# An antibody Fv against an MmcQ/YjbR family protein

The surface covered by the binder comprised a stretch of helix bearing an exposed phenylalanine, the acidic loop that follows it, and a neighbouring patch rich in arginine. It belongs to an MmcQ/YjbR family DNA-binding protein from Paenibacillus ginsengarvi. All structures and effects on binding described here came from computational prediction, and none was measured in a laboratory.

Target sequence: MNSETVGLLQPFKEVKGLAITINDVRQIALSLPKTDEVEHWDKPSFRVNGKIYAVVQKDGVSVTVKTTREEREALTTFEPEIYSVPTNFQRLHYMIVNTERIRKDDFRSVLVRAWRLVASKHIVKTYDEQRSK

Starting Fv: VH: EVQLVESGGGLVQPGRSLRLSCAASGFTISKYAFHWVRQAPGKGLEWVSGILVPIGLIDYADSVKGRFTISRDNAKNSLYLQMNSLRAEDTALYYCAKRRPKKGGPPKDGDYWGQGTLVTVSS VL: DIQMTQSPSSLSASVGDRVTITCRASQSIFSDLNWFQHKPGKAPKLLIYGASTLQSGVPSRFSGSGSGTDFTLTISSLQPEDFATYYCQQYDSVTVWTFGQGTKLEIK

Residues are numbered sequentially along each chain, without an antibody numbering scheme. Binder residues carry the prefix VH or VL, and unprefixed residues belong to the target. Each mutant was built on and compared with the best design up to that point, called the parent.

## The heavy chain at Thr77 and Phe78

The first mutant combined VH A33Y in CDR-H1 with VH P101K in CDR-H3. VH Ala33 had rested against Phe78, and VH Pro101 against both Thr77 and Phe78. The pair appeared to impair predicted binding severely. No reliable pose was obtained, and the swaps could not be judged separately. Tyrosine may have crowded Phe78, or the loop may have needed the rigidity of proline.

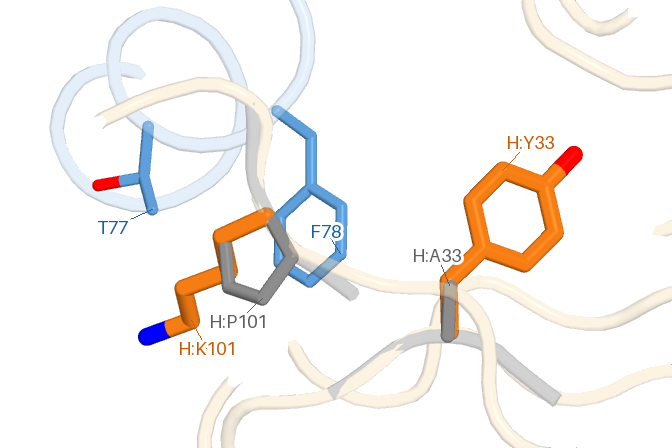
VH A33Y and VH P101K are overlaid on the parent's pose near Thr77 and Phe78, with old side chains gray, new ones orange and target residues blue. Here and below, any dashes link polar atoms that lie close in one sampled model; the text follows the consensus of the predictions, so the two can differ.

VH K102P replaced a CDR-H3 lysine that lay against Phe78 and Pro80, formed a salt bridge with Glu79 and shared a main-chain hydrogen bond with Thr77. The prediction placed this mutant about level with the parent, which was retained. Proline preserved the packing but neither polar interaction. VH Lys103 also let go of Thr77 and VH Ile55 of Leu75, while VL Ile2 reached Arg103. A stiffer loop may have offset these losses.

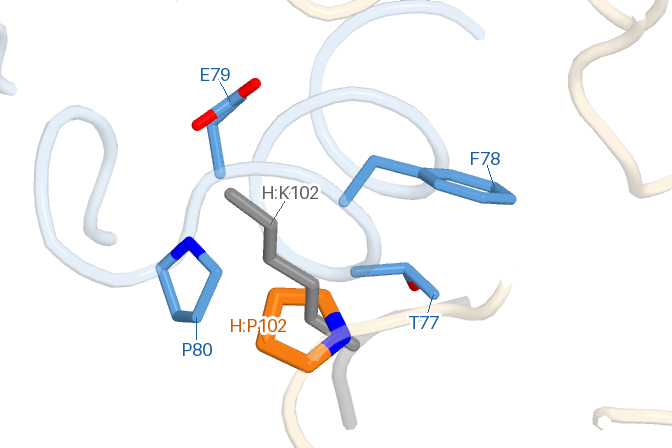
VH K102P is shown with Thr77, Phe78, Glu79 and Pro80.

VH A33Y was next paired with VH L52W in CDR-H2. Both original side chains had touched Phe78. Relative to the parent, the two swaps seemed to strongly disfavor complex formation in the model. The mutant could not be placed on the target with confidence. Two large aromatic groups plausibly overfilled the space around Phe78, although either might have been enough.

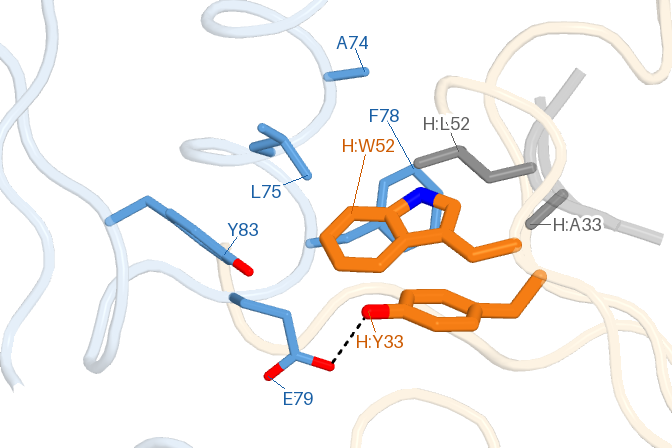
VH A33Y and VH L52W are shown with Ala74, Leu75, Phe78, Glu79 and Tyr83.

## The loops flanking the Phe78 site

Another mutant carried VH R100H in CDR-H3 and VL F30Y in CDR-L1. VH Arg100 had only grazed Phe78, whereas VL Phe30 had leaned on Arg101. Grafting both swaps onto the parent left its predicted grip essentially unchanged, and neither was kept. The histidine remained peripheral. The tyrosine stayed on Arg101 and added a hydrogen bond to the backbone of Glu100. Elsewhere, VH Lys102 lost its main-chain bond to Thr77 and VL Asp32 no longer sat close to Glu79, so gains and losses may have cancelled.

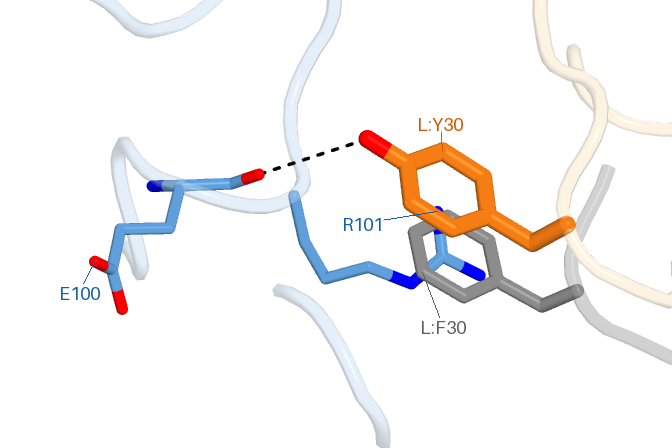
VL F30Y is shown with the target's Glu100 and Arg101.

Two conservative swaps in CDR-H2, VH L52I and VH D59E, were then made together. VH Leu52 had contacted Phe78, and VH Asp59 had lain near the similarly charged Asp106. Here predicted binding worsened sharply, and no dependable pose emerged. Isoleucine branches closer to the backbone than leucine and may have fitted poorly, while the longer glutamate could have increased repulsion from Asp106. Neither explanation was isolated.

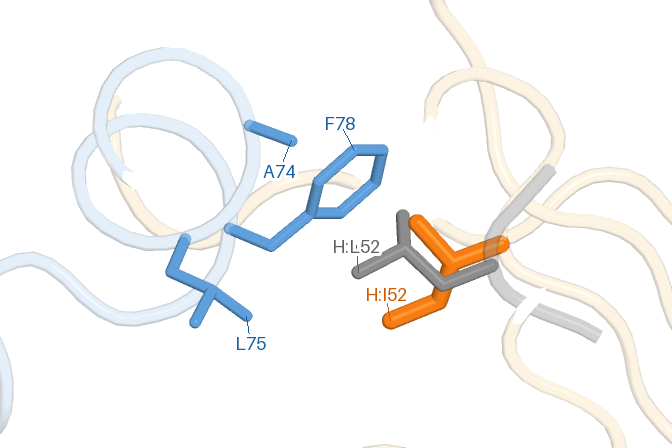
VH L52I is shown with Ala74, Leu75 and Phe78.

VL S28A and VL S31N changed two CDR-L1 serines that had no persistent contact with the target. Together they appeared to improve predicted binding, and this mutant became the parent. Neither new residue engaged the target steadily, and VL Val94 lost its backbone hydrogen bond to Glu79. The contacts therefore did not explain the gain, though an effect on loop conformation was possible.

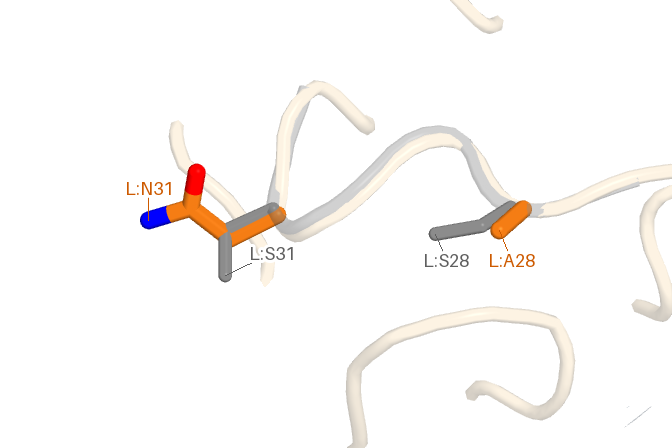
VL S28A and VL S31N are shown with the earlier binder overlaid on the new pose and no target residue close enough to be drawn.

## CDR-H2 and CDR-L3 around Phe78

VH L52E, made alone, put an acid in place of the leucine that packed against Phe78. The prediction ranked it far below the parent and yielded no credible pose. A carboxylate is costly to strip of water, and the nonpolar ring of Phe78 probably offered little in return.

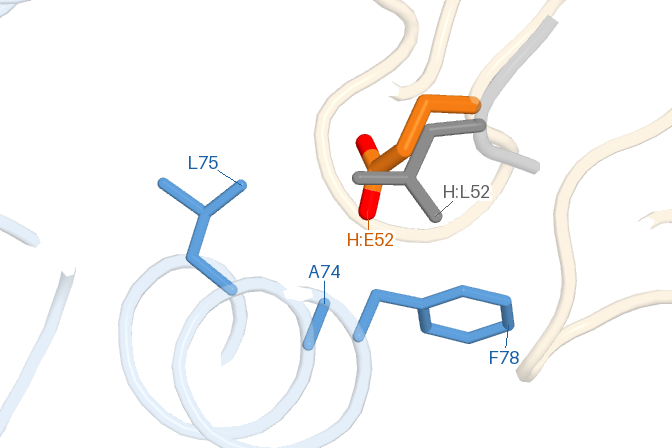
VH L52E is overlaid on the parent's pose beside Ala74, Leu75 and Phe78.

In CDR-L3, VL S93K was combined with VL V94Y. In the parent, VL Ser93 was hydrogen-bonded to Asp106 and VL Val94 touched Phe78. The pair seemed to make the modelled complex less favorable and was discarded. The lysine formed a salt bridge with Asp106, and the tyrosine lay against Leu75 and Glu79, with a backbone hydrogen bond to the latter. However, position 94 no longer packed on Phe78. That loss may have outweighed the new interactions, or the lysine may have been poorly suited to a patch bordered by arginines.

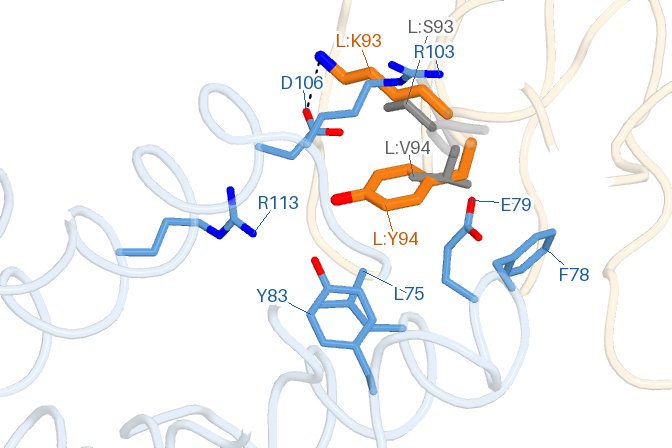
VL S93K and VL V94Y are shown with Leu75, Phe78, Glu79, Tyr83, Arg103, Asp106 and Arg113.

VL V94I lengthened the same Phe78-contacting valine by one carbon. Introducing it into the parent tightened the predicted grip, and it was carried forward. The isoleucine touched both Phe78 and Glu79. The pose shifted, and VH Arg99 gave up its hydrogen bond to the Phe78 backbone. A modest aliphatic extension apparently filled the available space while maintaining the ring contact, which the tyrosine had not done.

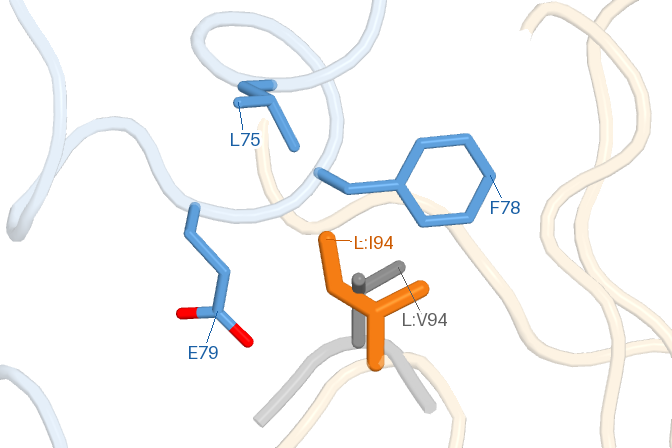
VL V94I is shown with Leu75, Phe78 and Glu79.

VH L52Y exchanged the leucine beside Phe78 for an aromatic residue. For this swap, computed binding fell steeply. The tyrosine packed against Ala74, Leu75 and Phe78 and hydrogen-bonded to the Ala74 backbone. In the shifted pose, VH Ile55 regained Leu75, VH Arg99 recovered its bond to Phe78, and VL Asp32 moved away from Glu79. VH Lys102, however, lost both its packing on Phe78 and its main-chain bond to Thr77. The larger ring probably disturbed the overall fit, so richer local contacts did not signal a better design.

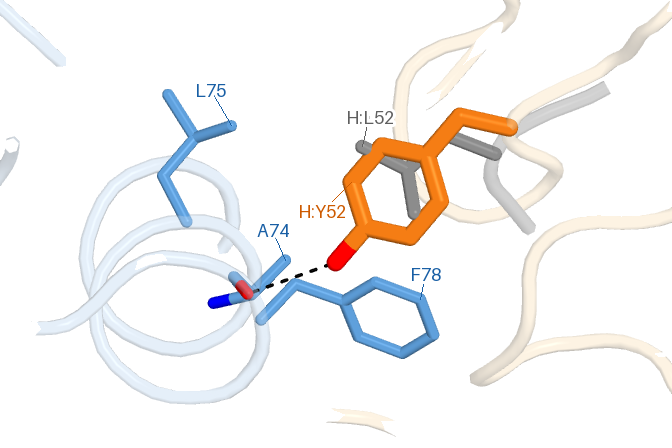
VH L52Y is shown with Ala74, Leu75 and Phe78.

## The arginine patch and CDR-H1

VL D32N and VL D92L removed two negative charges from the light chain. VL Asp32 had formed a salt bridge with Arg101 but also lay near Glu79, and VL Asp92 had packed against and ion-paired with Arg103. The double swap appeared to strengthen predicted binding, and the mutant became the new parent. The pose shifted and both salt bridges disappeared. The asparagine made no stable contact, while the leucine remained against Arg103. Relief of repulsion from Glu79, or nonpolar packing along the arginine side chain, could have been responsible, but the swaps were not tested singly.

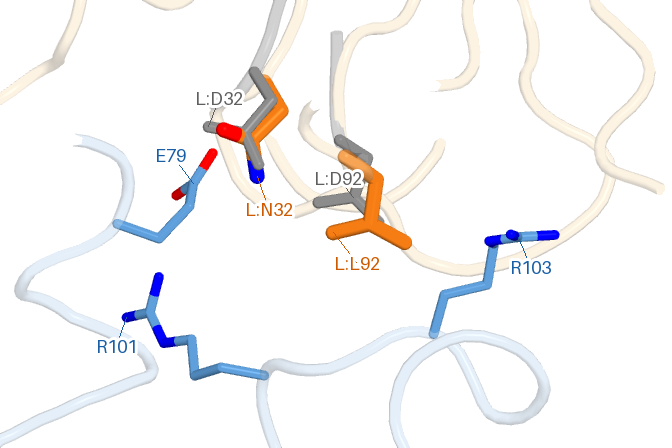
VL D32N and VL D92L are shown with Glu79, Arg101 and Arg103.

VH A33R introduced a long, basic side chain where alanine had touched Phe78. The model put this mutant far below the parent. The arginine still contacted Phe78 and formed a salt bridge with Glu79, but VH Arg99 lost its own bridge to that residue. VH Lys102 and VH Lys103 also lost their main-chain bonds to Thr77. The arginine seemed to have merely taken over an existing ion pair while its bulk unsettled CDR-H3.

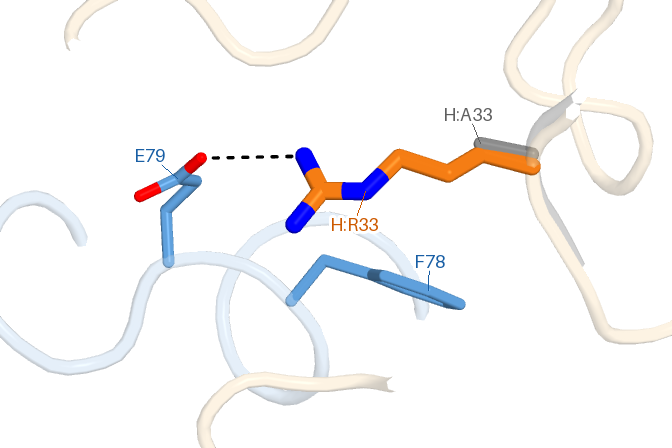
VH A33R is shown with Phe78 and Glu79.

VH A33M replaced the same alanine next to Phe78 with a flexible, uncharged residue. Compared with the parent, it was predicted to disfavor the complex, though less drastically than arginine had. Methionine packed on Phe78, VH Leu52 gained contact with Ala74, and VH Arg99 bonded to the Phe78 backbone, but VL Ile94 lost its hold on the ring. In line with the arginine and tyrosine mutants, this suggested little spare room at position 33.

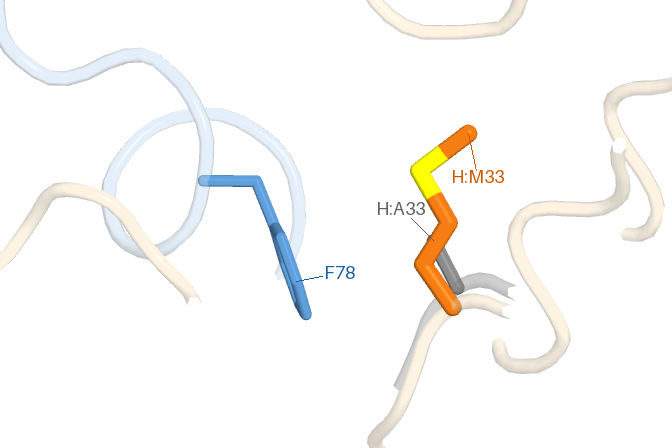
VH A33M is shown beside Phe78, with the earlier binder overlaid on the new pose.

VL F30L removed the aromatic ring that lay against Arg101. Adding this swap to the parent left the expected grip much as it was, and it was not adopted. The leucine stayed on Arg101 and also reached Val15 and Leu18. Together with the tyrosine mutant, this implied a tolerant position that did not require an aromatic ring.

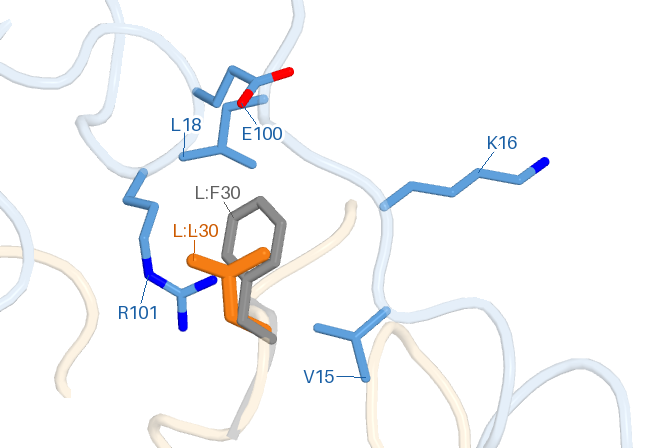
VL F30L is shown with Val15, Lys16, Leu18, Glu100 and Arg101, with the earlier binder overlaid on the new pose.

## The interface as a whole

The best design carried VL S28A, S31N, D32N, D92L and V94I, with the heavy chain unchanged. Its interface was modelled with confidence, and its predicted binding was far better than that of the starting Fv.

Final Fv: VH: EVQLVESGGGLVQPGRSLRLSCAASGFTISKYAFHWVRQAPGKGLEWVSGILVPIGLIDYADSVKGRFTISRDNAKNSLYLQMNSLRAEDTALYYCAKRRPKKGGPPKDGDYWGQGTLVTVSS VL: DIQMTQSPSSLSASVGDRVTITCRASQAIFNNLNWFQHKPGKAPKLLIYGASTLQSGVPSRFSGSGSGTDFTLTISSLQPEDFATYYCQQYLSITVWTFGQGTKLEIK

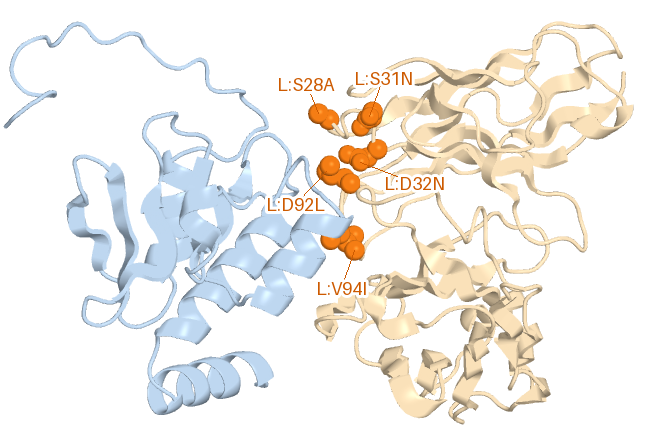
The final complex is shown with the target in pale blue, the binder in pale orange and the side chains that differ from the start as orange spheres.

The predictions favored a close, largely nonpolar enclosure of Phe78, formed by a small alanine at VH 33, leucine at VH 52, proline at VH 101 and isoleucine at VL 94. Around it, VH Pro54 and VH Ile55 covered the helix, VH Arg99 and VH Lys102 paired with Glu79, and the CDR-H3 backbone bonded to Thr77, although VH 102 also tolerated proline. At the arginine patch, the predictions favored neutral residues at VL 32 and VL 92, tested as a pair, with VL Ser93 retained opposite Asp106 and either phenylalanine or leucine at VL 30. Alanine at VL 28 and asparagine at VL 31 were jointly favored without steady target contact.

The changes to avoid, according to the models, were added bulk at VH 33 and charged or aromatic replacements at VH 52, where even isoleucine was suspect. Extra salt bridges and hydrogen bonds brought no predicted benefit when they came at the expense of the existing fit around Thr77 and Phe78.